# A minibinder against bacterial small ribosomal subunit protein uS5

Target, bacterial small ribosomal subunit protein uS5: MAKHLHDNQEAQKEKPEFEEVVVQVDRVTRVVKGGRRLRFRALVVVGDHKGRVGAGVAKGQEVQAAVQKAALFAKKHLITVPITENGSIPYDVTERYGASCVLLKPAAQGTSIIAGGGVRSVITLAGIENLLSKSLGSNNKVNVVMATMNALKRFNQ

Starting binder: SLLKKIERMLEKAKKEGLIKRFVIGAYKPDDDDPDPGKAVVFVLKFKDTNDNIFGNVEEIGKGKYKFKVKAKDKKDAERVKKLVEKELQ

In silico complex, binder last:
Amino acid sequence: MAKHLHDNQEAQKEKPEFEEVVVQVDRVTRVVKGGRRLRFRALVVVGDHKGRVGAGVAKGQEVQAAVQKAALFAKKHLITVPITENGSIPYDVTERYGASCVLLKPAAQGTSIIAGGGVRSVITLAGIENLLSKSLGSNNKVNVVMATMNALKRFNQ
Amino acid sequence: SLLKKIERMLEKAKKEGLIKRFVIGAYKPDDDDPDPGKAVVFVLKFKDTNDNIFGNVEEIGKGKYKFKVKAKDKKDAERVKKLVEKELQ
């Protein structure tokens, strides 16, 4: 038992480390029988900088709980991006989510990431080094992140 | 306002290279919170660590504040606590 517990912790530590970036937090009020309860909502992106990235939204009674739940959801819904030799994506993609629309374009080595905050978080955590992007619709951060995730999913057909 | 005070604190700390990123939570317009703008939540990372530090600051009276800071390392929680206390004085 103890040896498996230590090995399990060591194996989890040696797996690709996922960085968690909290992209957005909100205070929300939940109306329940018996009154109002203060709740928190978090949008979290996780990634290993090696092609794996995920996003999640969750609520919790404390901000830490909301962040933890969102991160867990993100880790359960990882995608793999085929990063090119130039540290970019294979071809142009455009995707929508709600009223948001994102265009992602390959970029040459040395370009870096040209993106707004939500898109940048996903791209950076995926390990993409060079990419051009443009937001063509609503700047709602949840929708922008989800549209970016949908765009990157296209490479996994 | 409390939001602006905490945001100013976080922006200053980022400019000085103390923290590498933060997120600050605003009251949502469609919430029915009876005291909007009297509570602020934030998440930050210090430049020298990858741990998230969580803060919740609440105004409970004129010039009176309650705040809660959560961090994996107690030392980091105290660093954030001191920043908040300095800004709110």

All structures here are computed, so every effect on binding is a prediction rather than a measurement.

## 1. F54→D

With F54→D, the binder is predicted to bind more weakly than the starting design. F54, on the binder's third strand, lays its ring against V63, Q64 and V67 of a target helix. The aspartate variant cannot be placed reliably, but a short, charged side chain is probably a poor cover for those valines. F54 stays.

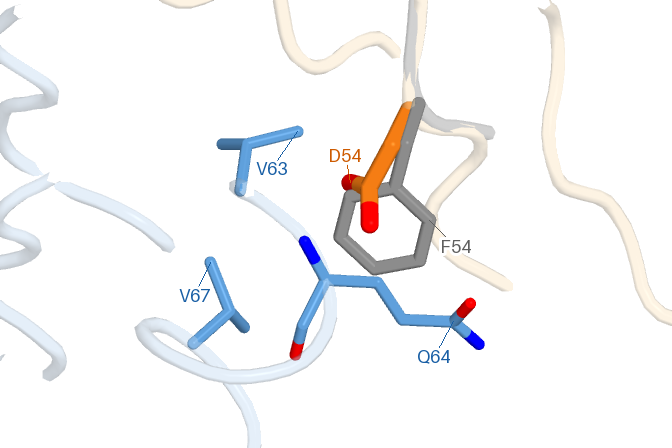
F54→D laid onto the earlier pose beside target V63, Q64 and V67, with the old side chain gray, the new one orange and target residues blue. Here and below, any dashes link polar atoms that lie close in one sampled model; the text goes by what most predictions agree on, which may be fewer bonds.

## 2. V41→L

V41→L leaves the modelled interaction about as strong as at the start. V41 projects from the binder's second strand toward target V25 and F40. Leucine keeps the position hydrophobic, which may be why it is tolerated, although the pose is too uncertain to say what it touches. The mutation is not kept.

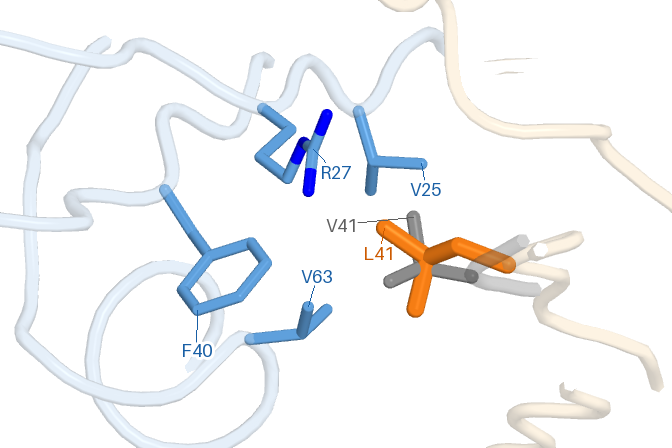
V41→L with target V25, R27, F40 and V63.

## 3. G25→Q

The modelled interaction gets much stronger with G25→Q. The glycine, on the binder's first strand, only grazes target V25, whereas glutamine reaches along V25, D26 and R27, still lightly. Elsewhere, binder D31 gains a salt bridge to target R27.

Such light contacts hardly explain so large a gain. Glutamine suits a strand better than flexible glycine does, so it may also steady this part of the binder. This becomes the best design so far.

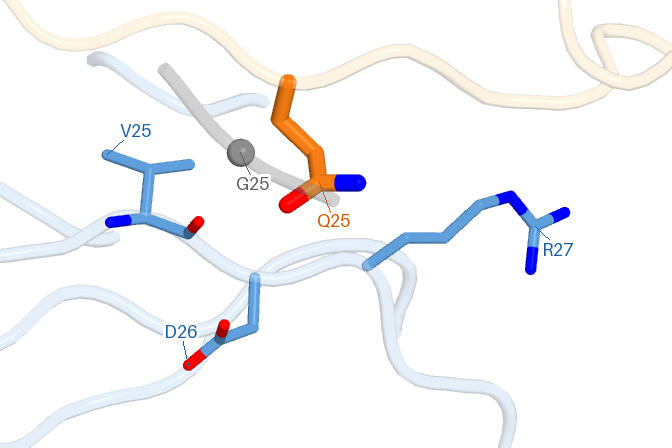
G25→Q alongside target V25, D26 and R27.

## 4. Y27→F + K28→P

Adding Y27→F + K28→P gives a design predicted to bind far more weakly than the best so far. Binder Y27, on the first strand, rests against target R27 and F40, and the backbone of loop residue K28 hydrogen-bonds to that same arginine.

No dependable pose emerges for the variant. Phenylalanine removes a hydroxyl, while proline restricts the backbone and removes its amide hydrogen. Either could be responsible, and both are dropped.

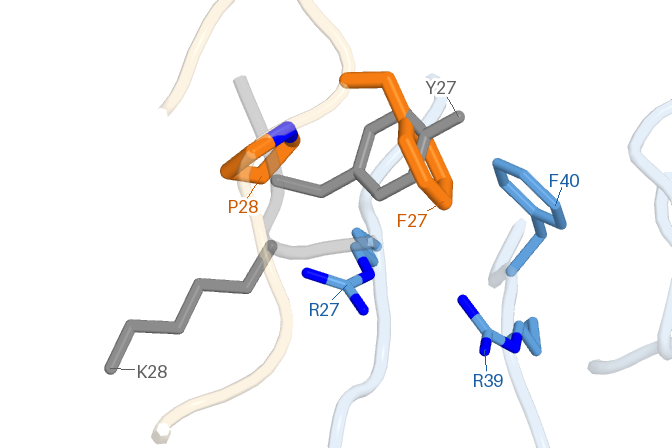
Y27→F + K28→P near target R27, R39 and F40.

## 5. Y27→Q

On its own, Y27→Q makes the modelled interaction much weaker. The new contacts are uncertain, but here the loss belongs to binder position 27 alone. A flat aromatic ring can lie against both the arginine and the phenylalanine of target R27 and F40, and a flexible amide probably cannot replace that surface. The tyrosine is retained.

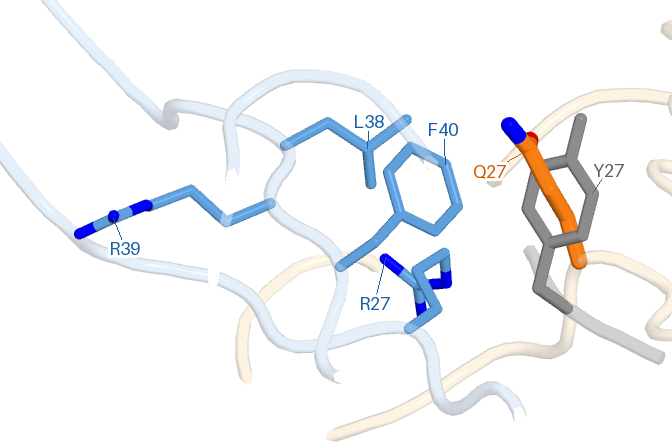
Y27→Q with target R27, L38, R39 and F40.

## 6. V41→I

Predicted binding is essentially unchanged by V41→I. In the best design so far, binder V41 contacts target F40 and V63; isoleucine keeps these and also reaches V25. Together with the leucine result, this suggests that the site accepts a slightly larger aliphatic side chain without rewarding it. Valine remains.

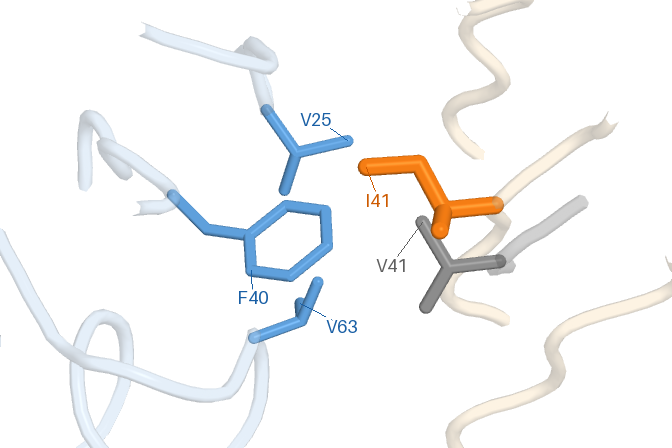
V41→I among target V25, F40 and V63.

## 7. V23→T + Y27→F

The design carrying V23→T + Y27→F is predicted to bind much more weakly. On the binder's first strand, V23 sits against target V22 and V23, and threonine trades that packing for a hydrogen bond to the V22 backbone. F27 still meets target R27 and F40 and adds V25 and D26. Binder R21 and D32 gain packing against target E19 and R36, respectively, and binder D33 pairs with target R27, but binder V41 loses target F40.

The added contacts may be poor compensation for lost hydrophobic packing. Y27→F also appears in design 4, but it is never tested alone, so the missing hydroxyl is only a suspect. Neither mutation is kept.

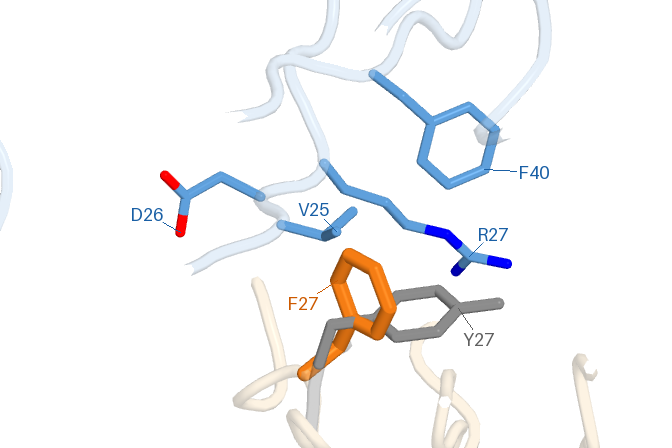
Y27→F, with the old binder laid onto the new pose, beside target V25, D26, R27 and F40.

## 8. R21→F + K28→Y

R21→F + K28→Y weakens the modelled interaction. Binder R21, on the first strand, forms a salt bridge with target E19 and leans on V21; phenylalanine preserves only the V21 contact. In the binder loop, Y28 merely brushes target R27, without the backbone hydrogen bond that K28 makes. Both mutations remove a polar contact, so their effects cannot be separated, and both are discarded.

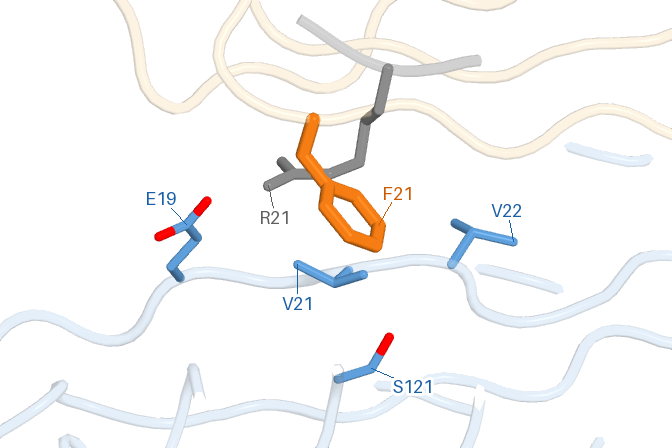
R21→F with target E19, V21, V22 and S121.

## 9. N52→R + E59→M

With N52→R + E59→M, predicted binding is weaker than in the best design so far. Binder loop residue N52 lies at the fringe of target E20, V22 and V67, and arginine makes a salt bridge to E20 and settles against V67. Position 59, on the binder's third strand, has no persistent target contact with either side chain.

Meanwhile, binder V43 loses its packing with target V22, and binder K70 its packing with target Q64. The new salt bridge may come at the expense of the surrounding fit, though an indirect effect of M59 is possible. The pair is not carried forward.

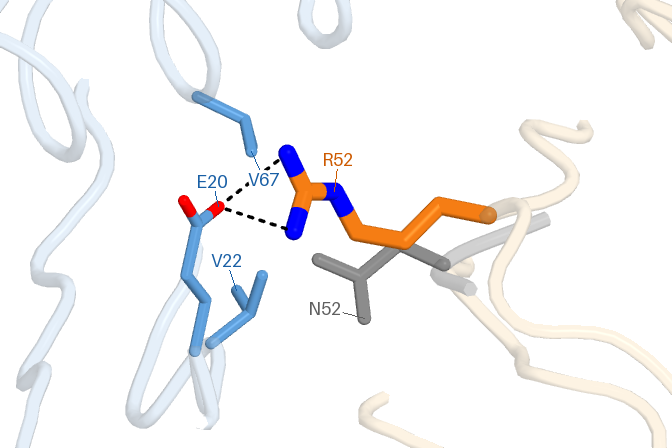
N52→R near target E20, V22 and V67.

## 10. V43→M

After V43→M, the modelled interaction is far weaker. V43, on the binder's second strand, nestles against target V22. The variant has no trustworthy pose, so the reason is a guess: a compact, branched valine may fit where the longer methionine crowds the surfaces apart. The best design so far still carries only G25→Q.

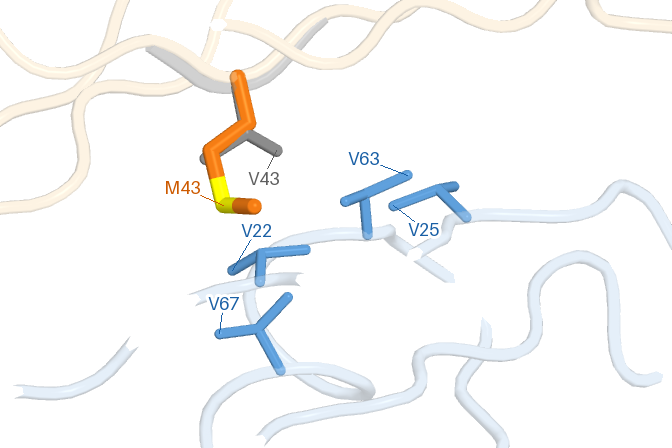
V43→M laid onto the earlier pose, with target V22, V25, V63 and V67.

## 11. K28→S + D31→N

Together, K28→S + D31→N give a binder predicted to bind much more tightly. Both loop positions give up a bond to target R27: the backbone hydrogen bond from K28 and the salt bridge from D31. S28 now only skims R27, and N31 lightly touches target R37.

Farther away, binder R21 exchanges its salt bridge with target E19 for a hydrogen bond to the target V22 backbone. Binder K45 gains contact with target V21, and binder N50 with E19. Releasing the loop may let the binder sit better along this target strand. Neither mutation can be credited alone, and both enter the best design so far.

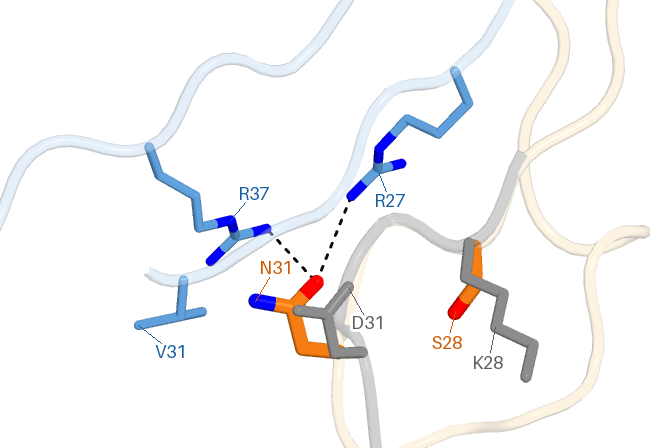
K28→S + D31→N, with the old binder laid onto the new pose, near target R27, V31 and R37.

## 12. N52→S

N52→S sharply weakens the modelled interaction. In the best design so far, binder N52 hydrogen-bonds to the backbone of target E20. Serine also bonds to E20, but the backbone contact is gone and the binder adopts a different pose. Asparagine's reach and amide geometry may help hold the partners in register, and it is retained.

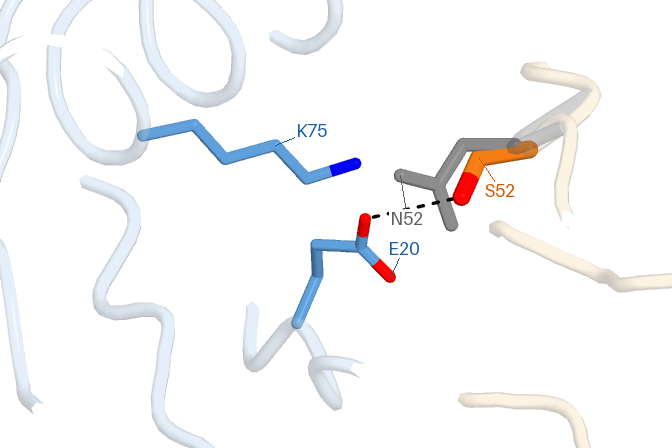
N52→S, with the old binder laid onto the new pose, and target E20 and K75.

## 13. K45→R

The K45→R design is predicted to bind more weakly. From the binder's second strand, K45 forms a salt bridge with target E19, hydrogen-bonds to the E20 backbone and lies against V21. Arginine keeps only the hydrogen bond.

Binder K20 and R21 now pair with target E19, and binder Q25 presses against target V25. However, binder R21 and N52 lose their bonds to the target backbone, and binder N50 leaves E19. The charge is unchanged, so the bulkier guanidinium group probably disturbs a network that lysine fits. K45 stays.

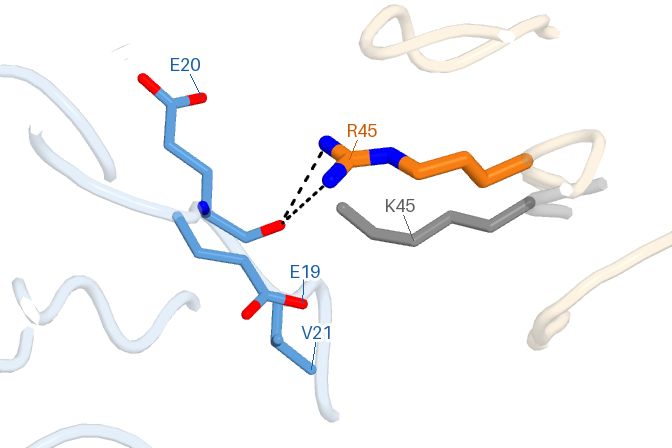
K45→R beside target E19, E20 and V21.

## 14. R21→H

With R21→H, the modelled interaction gets stronger. Binder H21 rests on target V21 and hydrogen-bonds to the V22 backbone, just as arginine does, so the contacts do not explain the gain. Perhaps the shorter, less flexible side chain does the same job at a lower cost in mobility. H21 joins the best design so far.

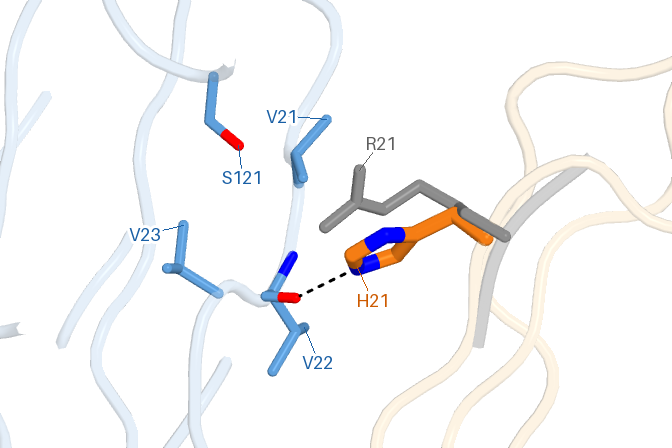
R21→H with target V21, V22, V23 and S121.

## 15. H21→P

H21→P yields a binder predicted to bind far more weakly. Proline keeps no lasting contact with the target, and the losses spread: binder K45 leaves target V21, and binder N52 loses its bond to the target E20 backbone. Proline cannot donate a hydrogen bond and probably distorts the first strand. Histidine is kept.

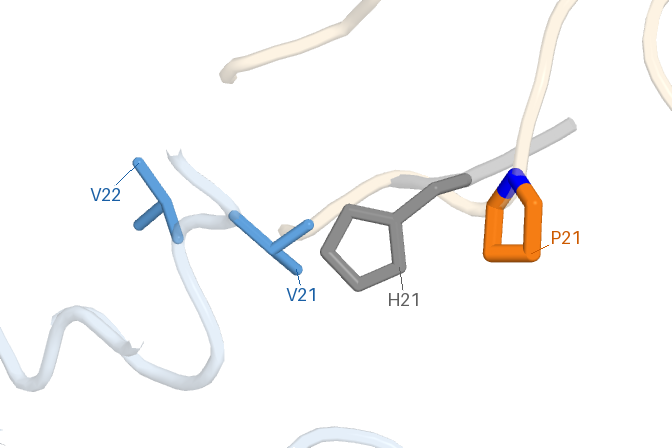
H21→P next to target V21 and V22.

## The final design and what the target wants

The best design overall is design 14, which carries R21→H + G25→Q + K28→S + D31→N. It is predicted to bind far more tightly than the starting binder, and its interface is modelled with confidence.

Final binder: SLLKKIERMLEKAKKEGLIKHFVIQAYSPDNDDPDPGKAVVFVLKFKDTNDNIFGNVEEIGKGKYKFKVKAKDKKDAERVKKLVEKELQ

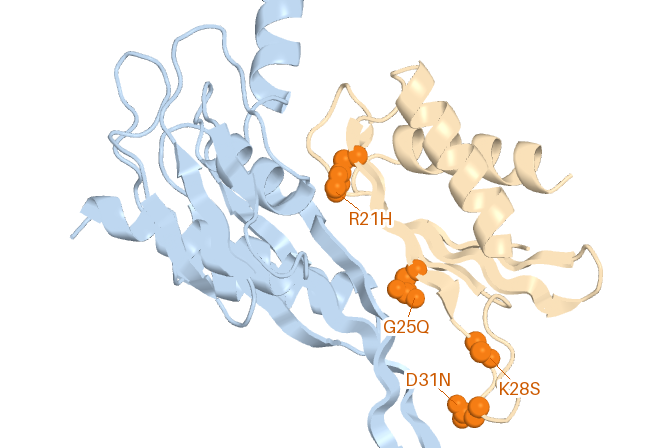
The whole final complex, with the target pale blue, the binder pale orange and side chains that differ from the start as orange spheres.

The predictions favor a binder whose strands cover the target's hydrophobic side chains. That means aromatic rings at binder Y27, against target R27 and F40, and at binder F54, against target V63, Q64 and V67. Compact valines at binder positions 23 and 43 cover target V22, while position 41 accepts valine, isoleucine or leucine. At binder position 25, glutamine is preferred to glycine, and in the final model it lies along target V25, D26 and R27.

The favored polar contacts center on the target strand from E19 to V22. Binder H21, K45 and N52 hydrogen-bond to its backbone, K45 also pairs with E19, and binder N50 rests against that glutamate. Beside the target helix, binder K70 forms a salt bridge with target E62. In the binder loop, the small, neutral pair S28 and N31 is preferred to the original charged pair.

The models argue against proline at binder position 21, glutamine at 27, methionine at 43, arginine at 45, serine at 52 and aspartate at 54. They also discourage gaining salt bridges at the cost of hydrophobic packing or of hydrogen bonds to the target backbone.